# Side-chain substitutions in a minibinder for a phage connector protein

The target was a phage gp6-like head-tail connector protein from an Alphaproteobacteria bacterium.

Target sequence: MQLNRITAPAAEPVTLAEAKAHARIDIADDDALITRCIAAAREWVEAETGRALMTQTWRLTLDAWPDGGAVILRRPPVQSVAEIRTFTAGGVAAIWVASNYGLALGREPQALMRVSAAWPVPGRTRAGIEIDITCGYGALPTDVPAVLRQAVLVQTARLYARRGEDEAAAPLDVLAMIAPYRVITL

Starting binder: MKLSLKEFKEIFEKVMKMLKEMGASKEEMKEYTDHMKEYVKKNKEFYEEFKEFMEEIFEEMVKQ

Computed backbone of the complex, before any changes:
């Protein structure tokens, strides 16, 4: 399974003003730097939790369907599956009809399920299956759990204070704060 | 990360106070509490004691 982001989130879960207030920064001189720190902090929280915070789209690429009737979806919370494609040996896409599949989103791990039809067989043996998903808590910062928004603020302030000293592990208290949101991969 | 029951209690109380200070709703505080319950549930040795602690802290925060 290969997973690639197709559309980045349209906005960050926290604003520049919120980040400056949290870090008690009164000047505008470093606004561009702080903006980059917000993006890096958000990516760090997403990587550590395995979750998408703001609405974004990802593409799952498979070589083969799993033996069971379900594909485990990554980057919860999953909102929808936009499209499923299989590819011929010549690289021509075929859209799998949406009525043939559904989503089990009520608990994690969230899954794509076939209804009754067999999985469509790709003619292309490598990367012959593509699944486009929309994921995230929502399009508004207030859709993101408050703890995860706070973790982005804390991490932003840390990155700003360190200015290029980034090999150090995140503080234990930030890691512990977000631990309940980590996706279990085993 | 391997944390003791004492460390989990300290973290939970700290986060709940932070959420209260930020103006988080009862629903937002409950969401974190539920996530923490599920996360700790895998360690049955202290889950029931921790659950009682979490419920006490939650009630204190929503009443303030």
């Amino acid at each position: 399974m290969q997973l690639n982001r197709i559309t980045a989130p349209a906005a960050e879960p926290v604003t520049l003003a919120e980040a400056k207030a949290h870090a008690r920064i009164d000047i505008a001189d470093d606004d561009a730097l702080i903006t980059r720190c917000i993006a890096a902090a958000r990516e760090w929280v997403e990587a550590e939790t395995g979750r998408a915070l703001m609405t974004q789209t990802w593409r799952l690429t498979l070589d083969a369907w799993p033996d069971g009737g379900a594909v485990i979806l990554r980057r919860p919370p999953v909102q929808s599956v936009a499209e499923i494609r299989t590819f011929t040996a010549g690289g021509v896409a075929a859209i799998w009809v949406a009525s043939n599949y559904g989503l089990a989103l009520g608990r994690e791990p969230q899954a794509l399920m076939r209804v009754s039809a067999a999985w469509p067989v790709p003619g292309r043996t490598r990367a012959g299956i593509e699944i486009d998903i929309t994921c995230g808590y929502g399009a508004l910062p207030t859709d993101v759990p408050a703890v995860l928004r706070q973790a982005v603020l804390v991490q932003t302030a840390r990155l700003y204070a360190r200015r290029g000293e980034d090999e150090a592990a995140a503080p234990l208290d930030v890691l512990a704060m977000i631990a309940p949101y980590r996706v279990i991969t085993l | 990360m391997k944390l003791s029951l004492k460390e989990f209690k300290e973290i939970f109380e700290k986060v709940m106070k932070m959420l209260k200070e930020m103006g988080a709703s009862k629903e937002e505080m409950k969401e974190y509490t539920d996530h923490m319950k599920e996360y700790v549930k895998k360690n049955k040795e202290f889950y029931e004691e921790f659950k009682e602690f979490m419920e006490e802290i939650f009630e204190e925060m929503v009443k303030q």

All structures and binding effects here are model predictions, and experiments might show otherwise.

## 1. K14L/M18F

In the binder's first helix, K14 formed a salt bridge with target D173, while M18 rested against target Q150 and M177. The double mutant was predicted to bind less tightly than the starting design and was dropped. It had no reliable pose, and either the lost charge or the rigid ring could have been responsible.

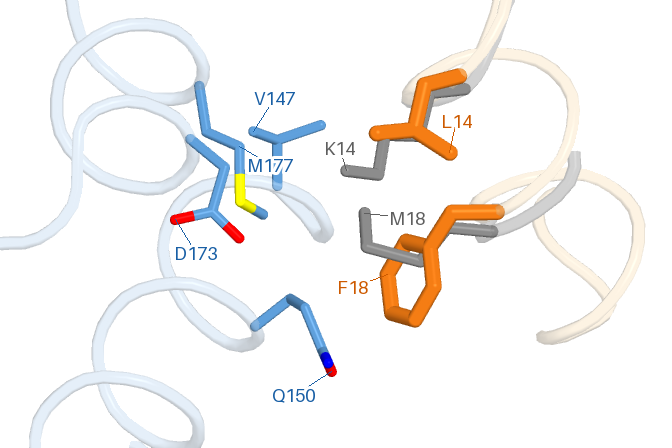
K14L/M18F near target V147, Q150, D173 and M177, with old side chains gray, new ones orange and target residues blue. Only one of the repeated predictions is pictured each time, with dashes for its possible hydrogen bonds; the description keeps to bonds found in a majority of the models.

## 2. E31D

Binder E31, in the second helix, lay against target P145. With E31D, the modelled association improved greatly, making this the current lead. D31 hydrogen-bonded to target Y181, and binder H35 reached target P180, although binder Y32 let go of both. The shorter side chain probably placed its carboxylate better for the tyrosine.

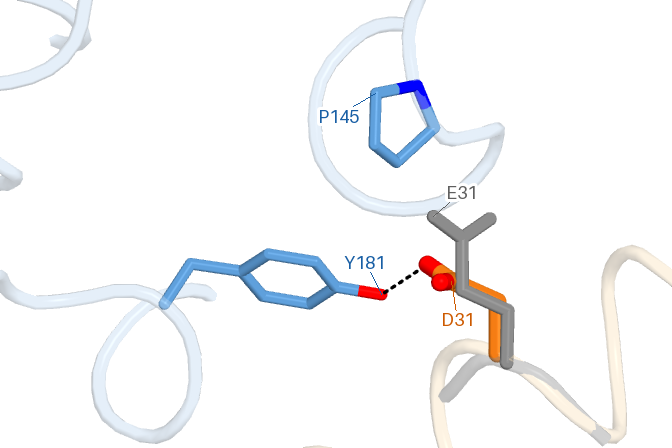
E31D with target P145 and Y181.

## 3. K42Q

Further along the second helix, K42 only grazed target I184. Computationally, the K42Q mutant bound comparably to the current lead and was not kept. Glutamine made the same glancing contact, suggesting that the charge mattered little here.

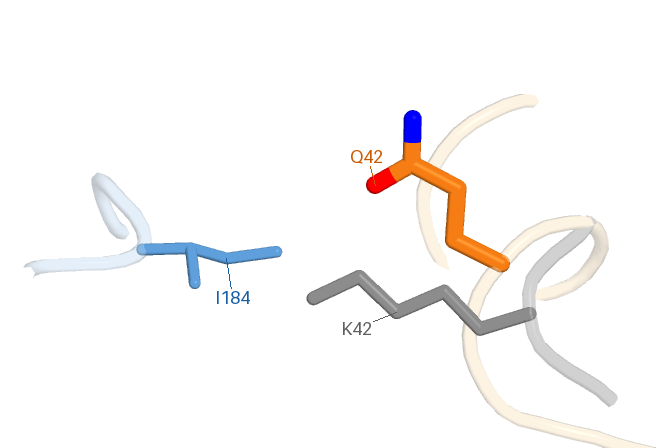
K42Q beside target I184.

## 4. D31T

This substitution replaced the aspartate bonded to target Y181. Modelling suggested much poorer binding, so D31 stayed. Threonine merely brushed Y181, and binder E28 lost target A146. New contacts from binder Y32 and H35 around target P180 and Y181 did not compensate. A branched, neutral side chain seemed a poor stand-in for the carboxylate.

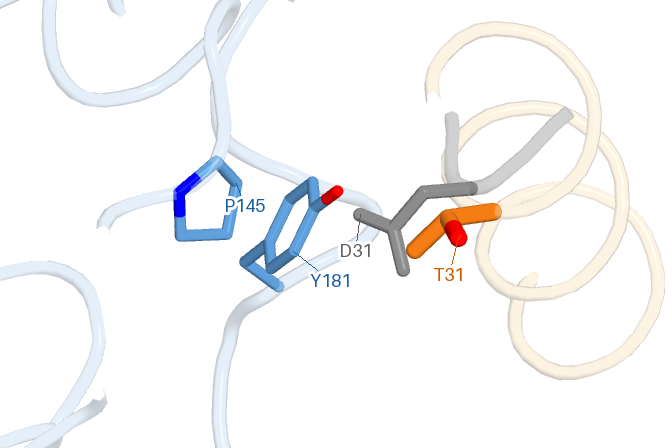
D31T with target P145 and Y181.

## 5. V15T

Binder V15, in the first helix, made only faint contact with target V147 and M177. The V15T mutant was a stronger predicted binder and became the current lead. T15 settled against M177, while binder M18 gained target V154 and binder M22 gained target R149, though binder H35 lost target P180. Threonine is about valine's size, so a subtle reseating of the helix may explain the gain.

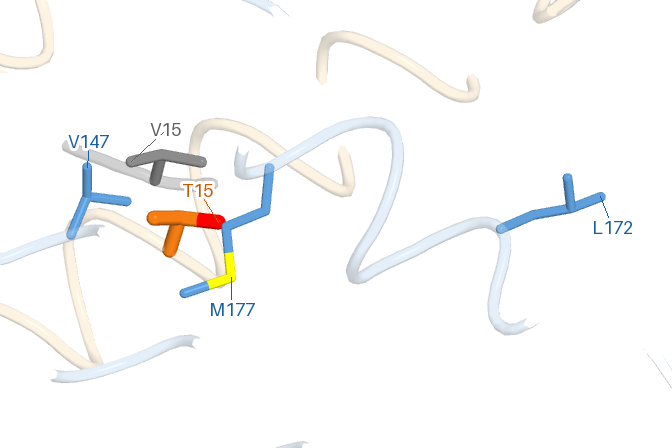
V15T among target V147, L172 and M177.

## 6. M36F

Binder M36, in the second helix, leaned on target P180. Taken alone, M36F was predicted to bind far less tightly than the current lead and was discarded. The ring still met P180, and binder Y32 regained target Y181, but the new M18 and M22 contacts disappeared. Stiff phenylalanine may have shifted the binder where flexible methionine could adapt.

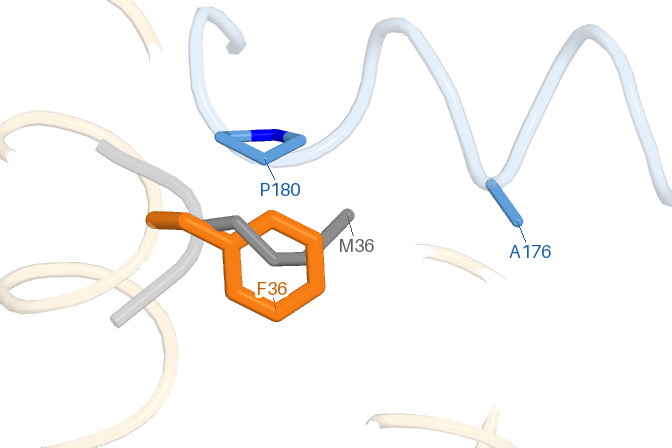
M36F near target A176 and P180.

## 7. T15L

Binder T15 sat against target M177. With T15L, the computed association deteriorated sharply, and threonine was retained. No dependable pose emerged. Since valine and threonine had both fitted, leucine was probably too long for the space.

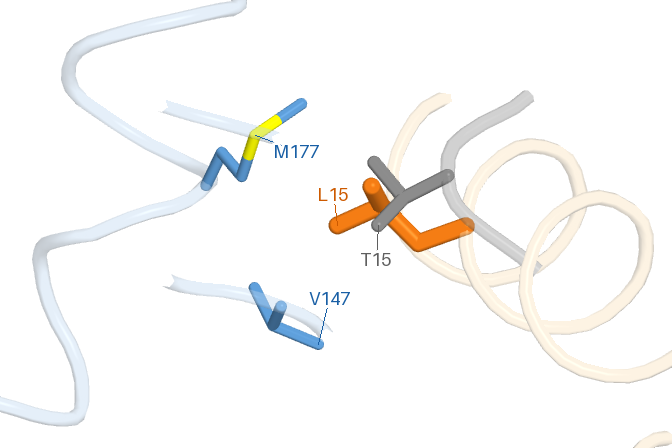
T15L with target V147 and M177.

## 8. A24L

A24, in the loop between the binder's first two helices, lightly touched target A146. Computationally, the A24L mutant bound very unfavorably compared with the current lead and was set aside. Its placement was uncertain, but the extra bulk may have crowded the target or disturbed the turn.

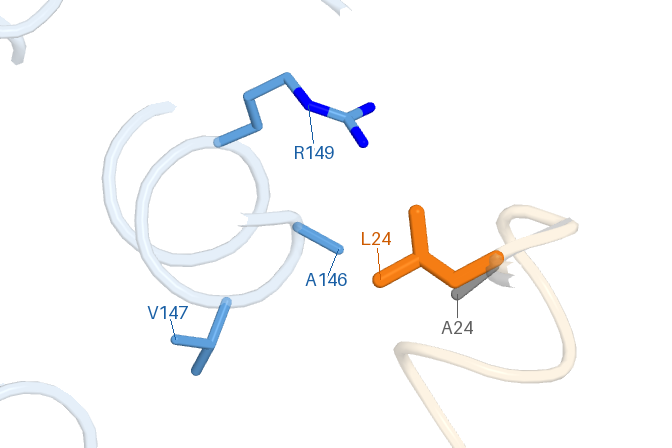
A24L overlaid on the earlier design's pose, near target A146, V147 and R149.

## 9. D31V/Y32S

Binder D31 hydrogen-bonded to target Y181, and its neighbor Y32 lay against target V147. Modelling the pair suggested much poorer binding, and neither substitution was kept. The model could not settle on a pose. A polar contact and a large aromatic surface were removed together, so their effects could not be separated.

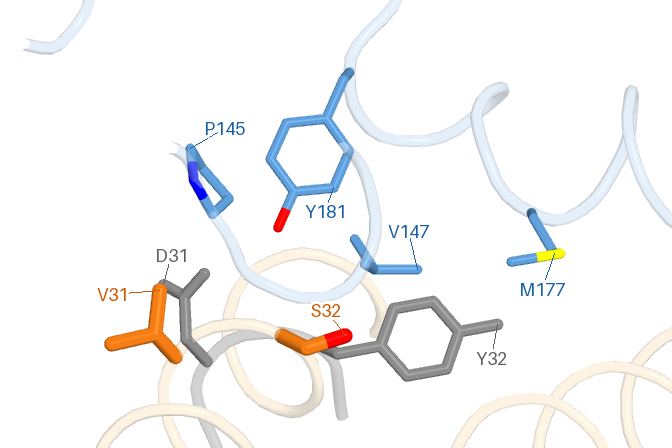
D31V/Y32S with target P145, V147, M177 and Y181.

## 10. D31E/M61F

This mutant restored glutamate in place of the D31 bonded to target Y181, and changed M61, a third-helix residue with no lasting target contact. It was about equal to the current lead in predicted binding and was not adopted. E31 only skimmed Y181, F61 made no stable contact, and target M177 exchanged binder M18 for I11. The contacts did not explain why glutamate was tolerated this time, but the hydrogen bond was apparently dispensable in this background.

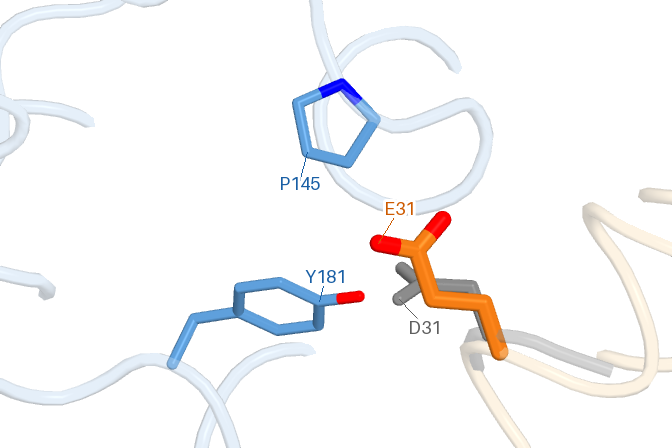
D31E with target P145 and Y181.

## 11. E28N

Binder E28, early in the second helix, touched target A146 and formed a salt bridge with target R149. The E28N mutant was expected to bind about as tightly as the current lead, which stayed unchanged. N28 kept A146 without the salt bridge, suggesting that the charge pair was optional. Elsewhere, binder H35 regained target P180, while binder M18 lost target V154 and M177.

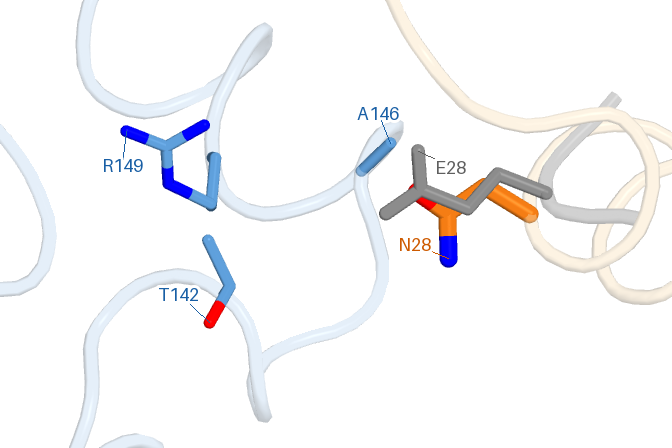
E28N near target T142, A146 and R149.

## 12. E28L

The same glutamate, beside target A146 and R149, was next replaced by leucine. With E28L, the modelled association deteriorated badly, so E28 remained. There was no trustworthy pose. Because neutral asparagine had been tolerated, lost polarity or leucine's shape was a likelier cause than lost charge.

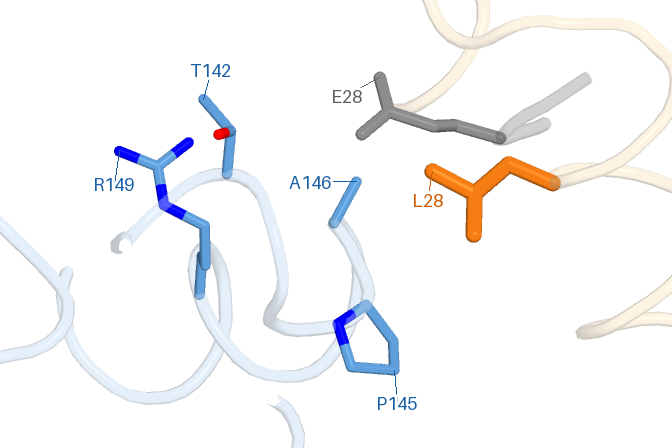
E28L near target T142, P145, A146 and R149.

## 13. L19W

Binder L19, in the first helix, nestled against target A146 and V147. Computationally, the L19W mutant bound far less favorably than the current lead and was rejected. It could not be placed with confidence, plausibly because the indole ring overfilled a space suited to leucine.

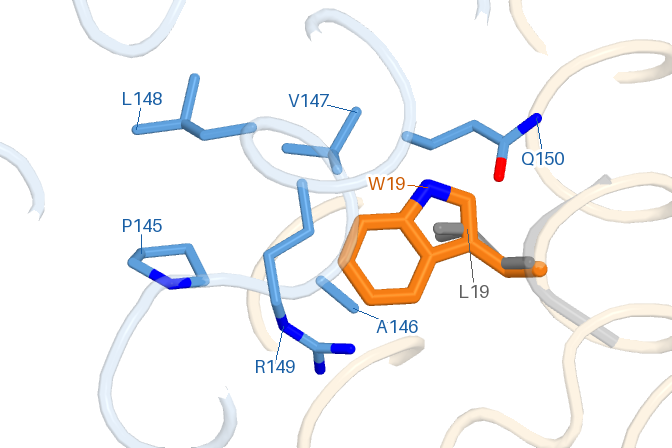
L19W overlaid on the earlier design's pose, beside target P145, A146, V147, L148, R149 and Q150.

## 14. M1L/E45N

The binder's N-terminal M1 touched target L175 and A176, while E45, in a loop, had no persistent target contact. Modelling suggested better binding, and this mutant became the current lead. L1 kept both hydrophobic contacts, and N45 likewise had no steady partner. Leucine may have fitted more snugly, or asparagine may have suited the loop, but neither was tested alone.

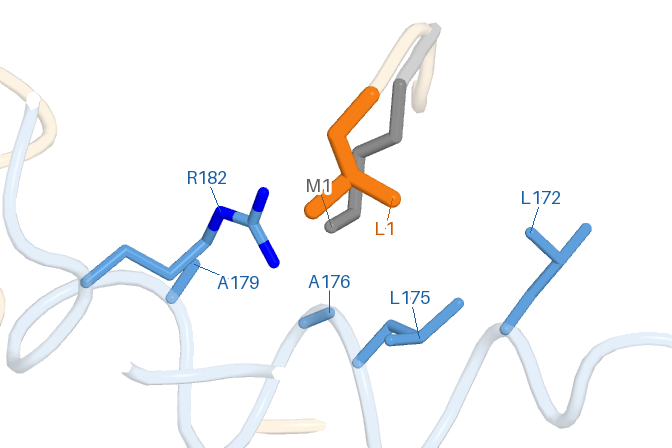
M1L among target L172, L175, A176, A179 and R182.

## 15. E28D/M36F

In the current lead, binder E28 contacted target A146, and binder M36 contacted target P180. The double mutant was a much weaker predicted binder and was not carried forward. Both new residues kept those partners, but binder M22 lost target A146 and R149. M36F had been damaging by itself, so aspartate's effect remained unclear.

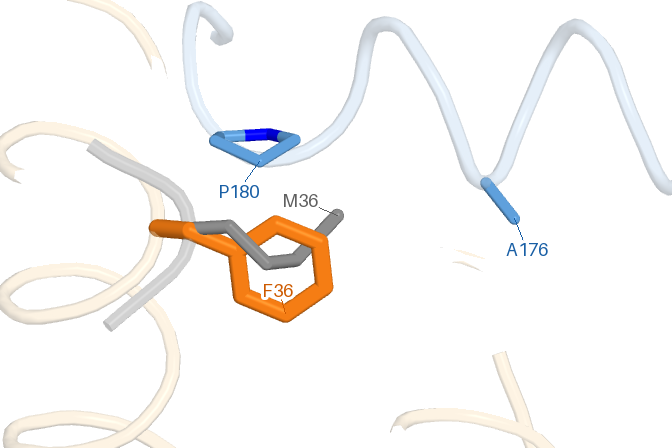
M36F with target A176 and P180.

## 16. I11V/M36F

Binder I11, in the first helix, lay against target D173 and A176, and binder M36 against target P180. This pair was predicted to bind far less tightly than the current lead and was dropped. V11 kept only A176, while F36 stayed on P180. Binder Y32 and H35 gained contacts around target P180 and Y181, but binder M22 and E28 lost target A146. M22 also lost target R149, as in every M36F mutant, pointing to phenylalanine as a likely cause and leaving valine's role unresolved.

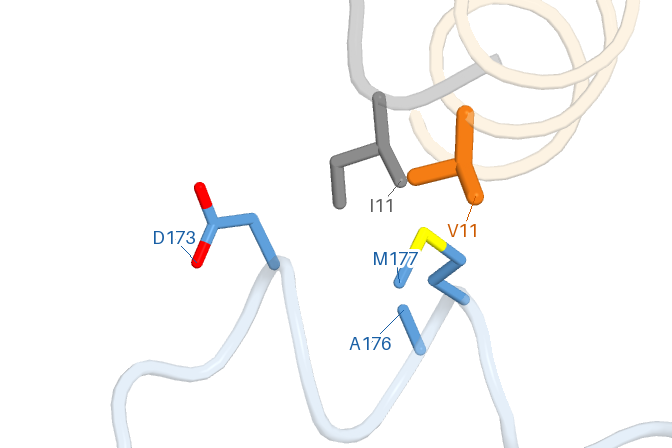
I11V near target D173, A176 and M177.

## What the target wants from a binder

The best design carried M1L/V15T/E31D/E45N. It had a confidently modelled interface and far better predicted binding than the starting design.

Final binder: LKLSLKEFKEIFEKTMKMLKEMGASKEEMKDYTDHMKEYVKKNKNFYEEFKEFMEEIFEEMVKQ

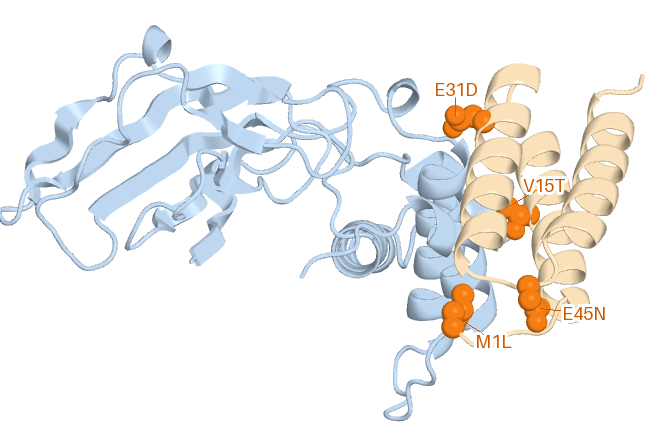
The final complex, with the target pale blue, the binder pale orange and the substituted side chains as orange spheres.

The predictions favored two binder helices laying mostly nonpolar, closely sized side chains across the target's helical surface. In the first, I11 covered target D173 and A176, while a small residue at 15, preferably threonine, met target M177. M18 spanned target Q150 and M177, L19 fitted target A146 and V147, and M22 reached target A146, R149 and Q150. At the binder's tip, L1 covered target L175 and A176.

In the second helix, the models favored a polar residue at 28 and an acidic one at 31, with aspartate able to hydrogen-bond to target Y181. Y32 rested on target V147 and hydrogen-bonded to the backbone of target M177. H35 lay against target Y181, while flexible M36 and aromatic Y39 met target P180.

The predictions argued against extra bulk at binder positions 15, 19 and 24, phenylalanine at 36, leucine at 28 and threonine at 31. The gains came from conservative substitutions that added no bulk.